Student: The target is UvsY from Emdodecavirus: MATIEELHSEWGVDGQIDMTNISRESANIPFLHNKYFTKMSNEHLKLKKYRADYKKLIRLKEDYFKGMLDPEELKELGWKPCALKVRPTEINKYVETDDDVINMSLKIGYQESIVEFLESIVKQINNRGFQLKTIVDFEKFKHGVN
The starting minibinder is: SLDRPETKAQRKRARKALFRFIERTKDPGTRSKLRAIAVFIYISKPAGSEVIEFARELLDDKDVVEEVIRNVREARQ

Predicted structure:
Amino acid sequence: MATIEELHSEWGVDGQIDMTNISRESANIPFLHNKYFTKMSNEHLKLKKYRADYKKLIRLKEDYFKGMLDPEELKELGWKPCALKVRPTEINKYVETDDDVINMSLKIGYQESIVEFLESIVKQINNRGFQLKTIVDFEKFKHGVN
Amino acid sequence: SLDRPETKAQRKRARKALFRFIERTKDPGTRSKLRAIAVFIYISKPAGSEVIEFARELLDDKDVVEEVIRNVREARQ
């Protein structure tokens, strides 16, 4: 369980390069990759689950506004019977503005931001070996080593 | 424990506990979020740990989150 702020803070530490020990930084790349790739994979699976749930919620709300949910289902959801006679052309409007739909959409948006950040981190780690080589090459140039 | 799938009865008890919590909650934003958690339980059929995680990410108030956690744990008894 990680907030976007916690991930930013964690990567802010892990992403630093100790310029006095490039050998150790290079050796640590596989560990960083495993750590963040695992986080990314887990959060991506969670995003897929939320998107599937969103589709189920949309269908459930469509059925609700059509008056097609039976009393037992309404009771289990804690919903009152729909008092409105909603025309088929209006159903999307009511579903889109429904509080449960909006809350789930916001949750998905937050989860998308987490996955996007982790994807960015993994890309940086994939490129980290080149970064370290560039640092070593510059140090050689500064000291006249060829 | 909370990582294992819950039975249909356990999920129903958790939803009923949330409905009681919603009834005694006055803040409209909090009530809306608690309703969203109850719907999540119904649709997603989540493990208890998944409910707690969903609640922590959705709710700002730690006292409210702890009440949700208590409801989830009691529903499994």
């Amino acid at each position: 369980m990680a907030t976007i702020e916690e991930l930013h803070s964690e990567w802010g530490v892990d992403g630093q390069i100790d310029m006095t020990n490039i050998s150790r930084e290079s050796a640590n790349i596989p560990f960083l990759h495993n750590k963040y790739f695992t986080k990314m994979s887990n959060e991506h699976l969670k995003l897929k689950k939320y998107r599937a749930d969103y589709k189920k919620l949309i269908r459930l709300k469509e059925d609700y506004f059509k008056g097609m949910l039976d009393p037992e289902e309404l009771k289990e959801l804690g919903w009152k019977p729909c008092a409105l006679k909603v025309r088929p052309t209006e159903i999307n409007k009511y579903v889109e503005t429904d509080d449960d739909v909006i809350n789930m959409s916001l949750k998905i948006g937050y989860q998308e931001s987490i996955v996007e950040f982790l994807e960015s981190i993994v890309k940086q780690i994939n490129n980290r070996g080149f970064q370290l080589k560039t640092i070593v090459d510059f140090e050689k140039f500064k000291h006249g080593v060829n | 424990s909370l990582d294992r799938p819950e039975t249909k009865a356990q999920r129903k008890r958790a939803r009923k506990a949330l409905f009681r919590f919603i009834e005694r909650t006055k803040d409209p934003g909090t009530r809306s979020k608690l309703r969203a958690i109850a719907v999540f339980i119904y649709i997603s059929k989540p493990a208890g740990s998944e409910v707690i995680e969903f609640a922590r990410e959705l709710l700002d108030d730690k006292d409210v989150v702890e009440e949700v956690i208590r409801n989830v744990r009691e529903a499994r008894q």
Where do they meet?

Tutor: All structures and binding effects here are inferred by computation, not observed. The site is mostly helical. Binder F19, V39 and Y42 cover a patch around target L77 and W79, while binder R15 pairs with target E76. Binder I43 and S44 meet target D53, binder F40 and F54 rest against target Y50, and the binder's third helix offers glutamates to target K46 and K107.

Student: What's the likely effect of the binder replacements K12Y and K33Y?

Tutor: Likely a large loss in binding. The lysines, on the first and second helices, only graze target E72 and N103, which hardly explains it. With both tyrosines, the candidate has no reliable placement. The start remains the reference, our best design so far.

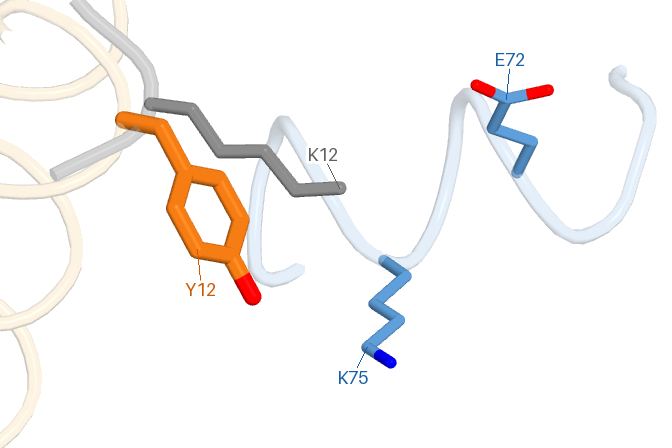
K12Y near target E72 and K75, with the old side chain gray, the new one orange and target residues blue. These views use one predicted model apiece and draw its polar contacts as dashes; a bond that most other predictions lack is treated as absent in the text.

Student: Do G29A and E57F raise, lower or preserve binding?

Tutor: They raise predicted binding, and this candidate becomes the reference. Binder E57 trades salt bridges with target K46 and K107 for phenylalanine packing against target L106, K107 and Y110. Binder position 29, in the second helix, makes no lasting contact either way. Binder S32 and E50 gain hydrogen bonds to target D99 and Y50. Neither replacement can take sole credit.

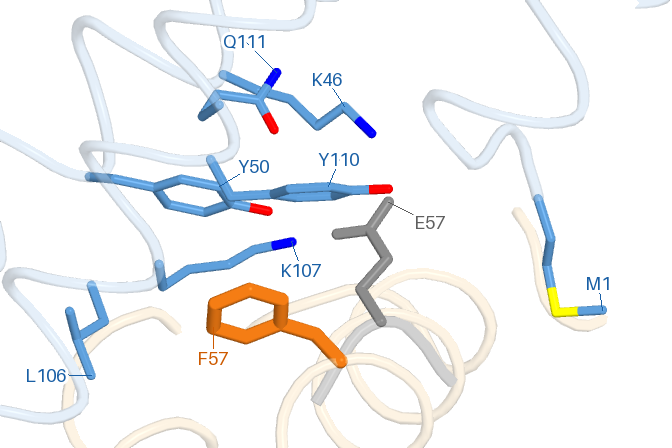
E57F with target K46, L106, K107 and Y110.

Student: Does binding get worse or better with R15Y?

Tutor: Much worse, most likely. This first-helix arginine holds target E76 by both a salt bridge and a backbone hydrogen bond, whereas tyrosine merely leans against it. Binder K12, which pairs with target E76 in the reference, lets go too. Arginine's reach and hydrogen-bond donors probably suit this spot.

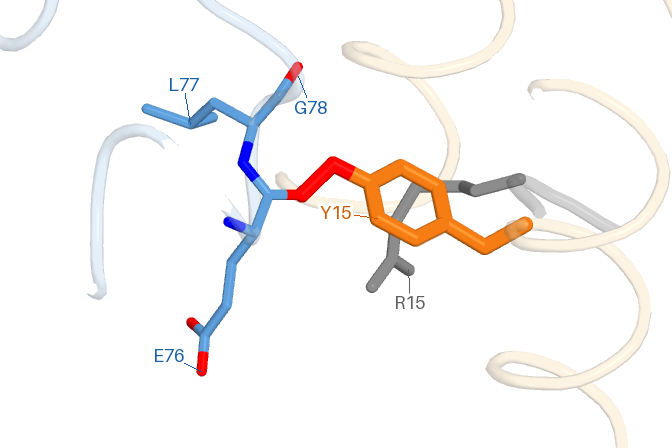
R15Y beside target E76, L77 and G78.

Student: What's the likely effect of A36Q with I52M?

Tutor: Likely a loss in binding. Binder A36, in the second helix, sits against target N103. Glutamine adds a hydrogen bond there, but those from binder S32 and E50 disappear, perhaps because the longer side chain disturbs the fit. Third-helix position 52 has no stable contact before or after, though it could share the blame.

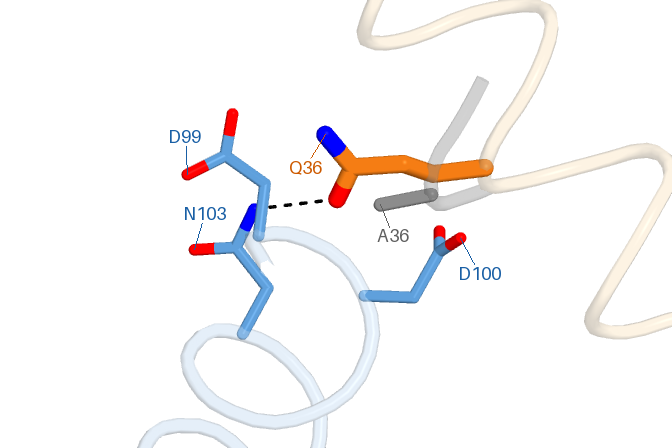
A36Q with target D99, D100 and N103.

Student: Do S44D and L58Q raise, lower or preserve binding?

Tutor: They lower it sharply in the prediction. Binder S44 hydrogen-bonds to target D53 and, through backbone, K49, while binder L58 touches target N103. The candidate cannot be placed with confidence. An aspartate facing target D53 would plausibly be repelled, but its effect isn't separated from losing the leucine.

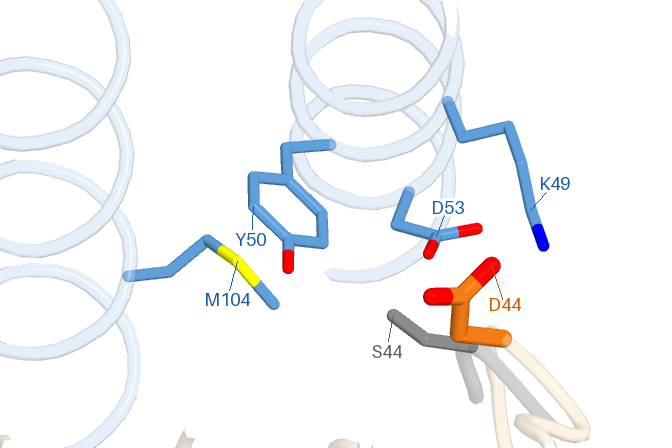
S44D near target K49, Y50 and D53.

Student: Is binding worse or better with Y42W?

Tutor: Most likely neither, so the reference stays. The second-helix tyrosine hydrogen-bonds to target E73 and lies against E76 and L77. Tryptophan keeps the latter packing, reaches target L60 and bonds to target E76 instead. That may offset the salt bridges lost from binder K12 and R15.

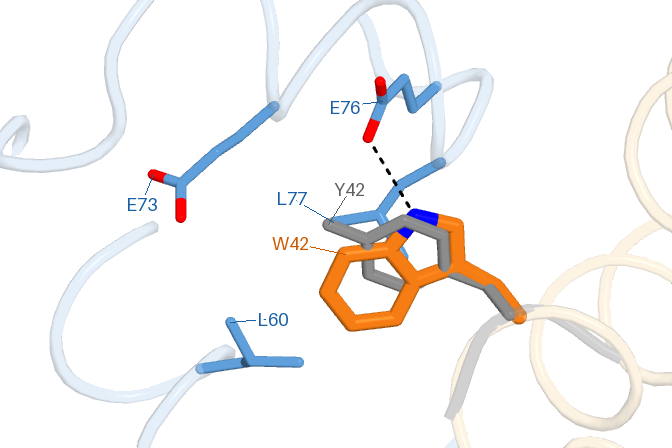
Y42W among target L60, E73, E76 and L77.

Student: What should I expect from K12I with R35Y?

Tutor: Likely a large loss in binding. Isoleucine cannot keep binder K12's salt bridge to target E76, and second-helix R35 only brushes target D100. No dependable bound arrangement emerges, so the cause stays unclear.

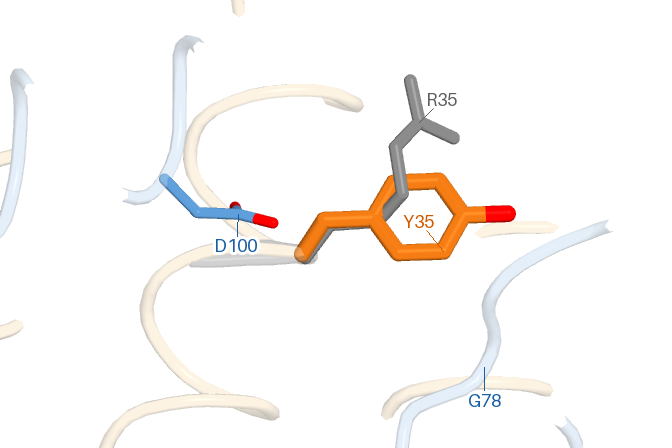
R35Y, overlaid on the reference's pose, near target G78 and D100.

Student: Do S49G and R56W raise, lower or preserve binding?

Tutor: They are predicted to preserve it, and aren't carried forward. On the binder's third helix, position 49 stays clear of the target, and R56 has only a glancing contact with target M1, which tryptophan lacks. Both seem peripheral.

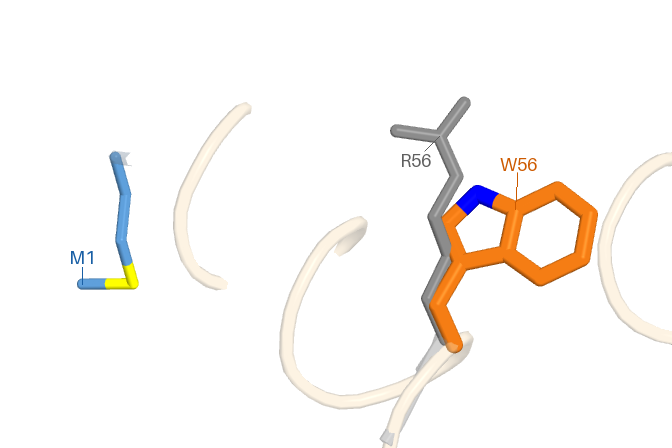
R56W near target M1.

Student: Does binding get worse or better with Y42H and S44N?

Tutor: Far worse, most likely. The original second-helix residues hydrogen-bond to target E73 and D53, and the candidate finds no convincing placement. Histidine offers a smaller ring and asparagine needs more room than serine, so either could spoil the fit.

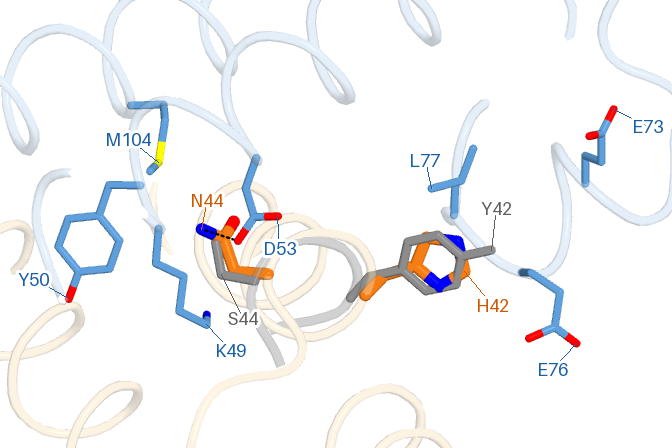
S44N and Y42H with target K49, D53, E73, E76 and L77.

Student: What's the likely effect of K12E with V39I?

Tutor: Likely a steep loss in binding. Glutamate gives up the salt bridge to target E76 and may be repelled by it. Second-helix V39 touches target L77 and W79; isoleucine keeps W79 but exchanges L77 for D100. Binder F19 also leaves target L77. Charge reversal, extra bulk or both could be responsible.

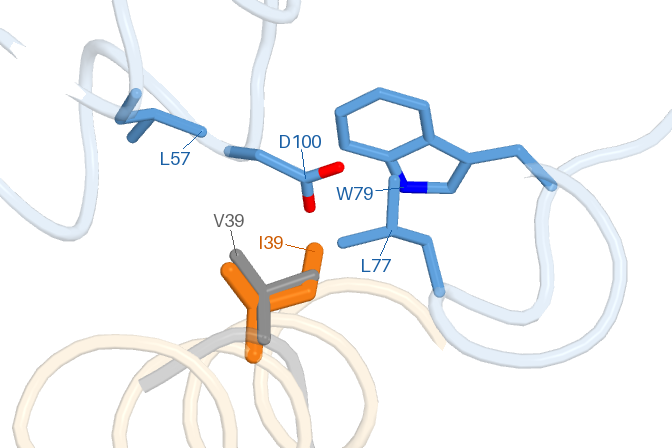
V39I with target L77, W79 and D100.

Student: Does I43W raise, lower or preserve binding?

Tutor: It greatly lowers predicted binding. From the second helix, isoleucine nestles among target D53, K56, L57 and L60, while tryptophan retains only L60. Binder S32 and A36 also lose contacts, suggesting that the rigid ring is too large to settle in.

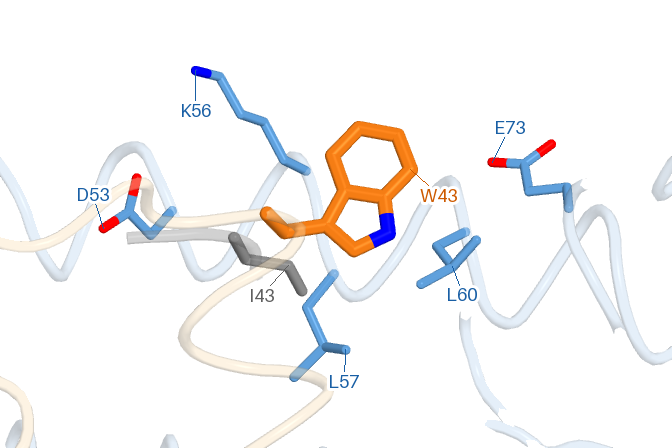
I43W among target D53, K56, L57 and L60.

Student: Is binding worse or better with E6M and R76V?

Tutor: Better, most likely, making this the new reference. Binder position 6 lies in a loop and 76 in the fourth helix. Both swap charged for nonpolar side chains, but neither steadily touches the target before or after, so contacts don't explain the gain.

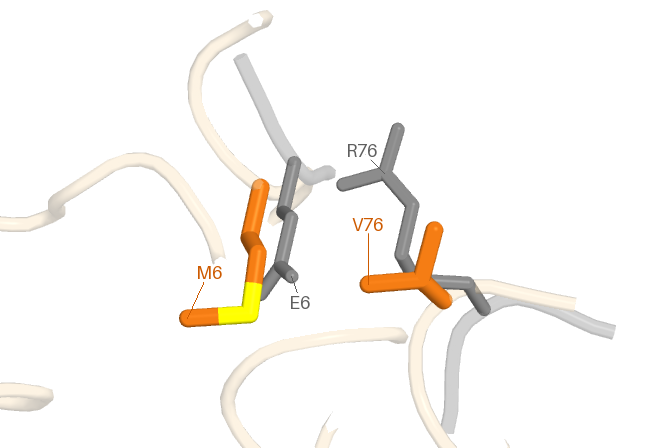
E6M and R76V, with no target residue near enough to draw.

Student: What's the likely effect of reverting with F57E?

Tutor: Likely a gain in binding, and the reference takes it up. Phenylalanine rests against target L106 and Y110. Glutamate keeps the Y110 packing and adds a backbone hydrogen bond there, plus a salt bridge to target K107. These apparently outweigh binder E53 approaching the like-charged target E43. The earlier gain may therefore owe something to G29A, although the background now differs.

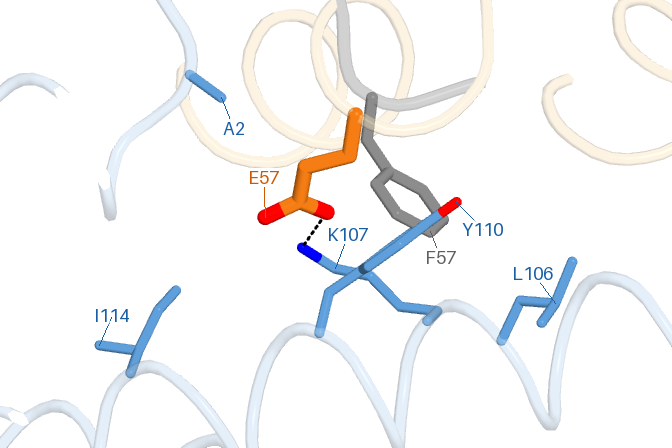
F57E beside target L106, K107 and Y110.

Student: Do F19W and E50Y raise, lower or preserve binding?

Tutor: They are expected to lower it substantially. First-helix position 19 covers target L77 and G78 with either ring. Third-helix E50 gives up its hydrogen bond to target Y50, and the new tyrosine lies against target K46. Binder R15 loses its salt bridge and S32 its hydrogen bond, and new contacts elsewhere apparently don't compensate. Either replacement could be the cause.

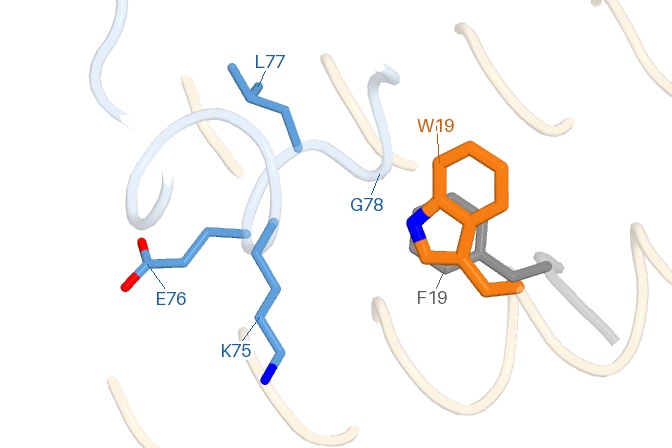
F19W near target E76, L77 and G78.

Student: Does binding get worse or better with K12Q and Y42A?

Tutor: Much worse, most likely. Glutamine drops the salt bridge to target E76. Alanine scarcely reaches that residue, whereas tyrosine spans target E73, E76 and L77. Binder F19 and V39 also lose target L77, so the ring may organize this patch, though Y42A isn't tested alone.

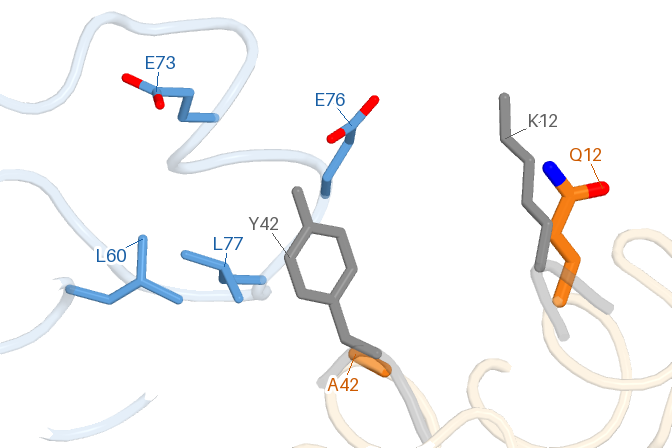
Y42A and K12Q with target L60, E73, E76 and L77.

Student: What's the likely effect of K12N with E53Q?

Tutor: Likely no real change, and the reference stands. Asparagine loses the pairing with target E76. At binder position 53, glutamine keeps the hydrogen bond to target T3 while shedding both attraction to target K107 and repulsion from target E43, which may cancel. Binder K12's salt bridge thus looks dispensable here, a reason not to blame it alone for earlier losses.

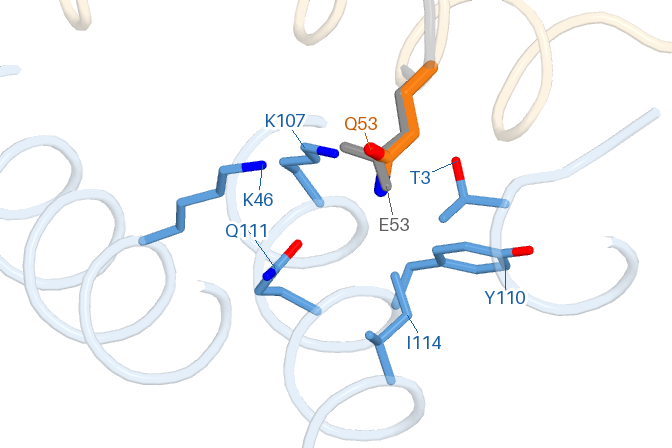
E53Q near target T3, K46 and K107.

Student: Do V39P and V65R raise, lower or preserve binding?

Tutor: They lower modelled binding markedly. Binder V39 touches target L77, W79 and D100; proline keeps only L77, and the binder shifts position. Proline lacks a backbone NH and may distort the second helix. Fourth-helix position 65 makes no lasting target contact either way, but arginine there could affect the fold.

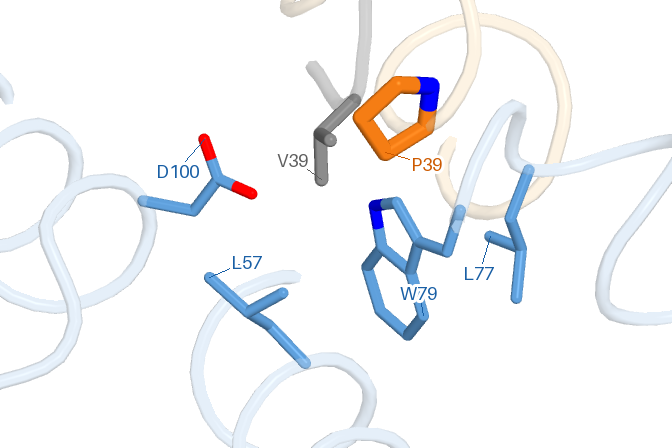
V39P with target L77, W79 and D100.

Student: Which design comes out best overall?

Tutor: The reference carrying E6M, G29A and R76V, with E57 restored: SLDRPMTKAQRKRARKALFRFIERTKDPATRSKLRAIAVFIYISKPAGSEVIEFARELLDDKDVVEEVIRNVREAVQ

It is predicted to bind far better than the start, with a confidently modelled interface. None of these replacements steadily touches the target, so their benefit is presumably indirect.

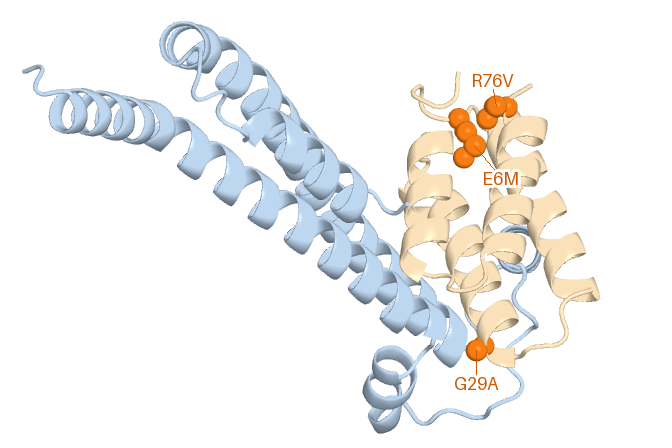
The final complex, with the target pale blue, the binder pale orange and side chains that differ from the start as orange spheres.

Student: What does this target want from a binder?

Tutor: The predictions favor a closely fitting second helix: small A36 against target N103, compact V39 against target L77 and W79, F40 against target Y50 and M104, and branched I43 against target D53 and L60. Binder position 42 suits a large aromatic that can donate a hydrogen bond, and position 44 a small hydroxyl facing target D53.

On one flank, they favor binder R15 at target E76 and binder F19 over target L77 and G78. On the other, binder E50 bonds to target Y50, while binder F54 and E57 meet target K107.

They disfavor tyrosine at binder position 15 and tryptophan at 43. Less certainly, since the evidence comes from paired replacements, they argue against extra bulk at 36 or 39, proline at 39, a smaller residue at 42, and aspartate or asparagine at 44.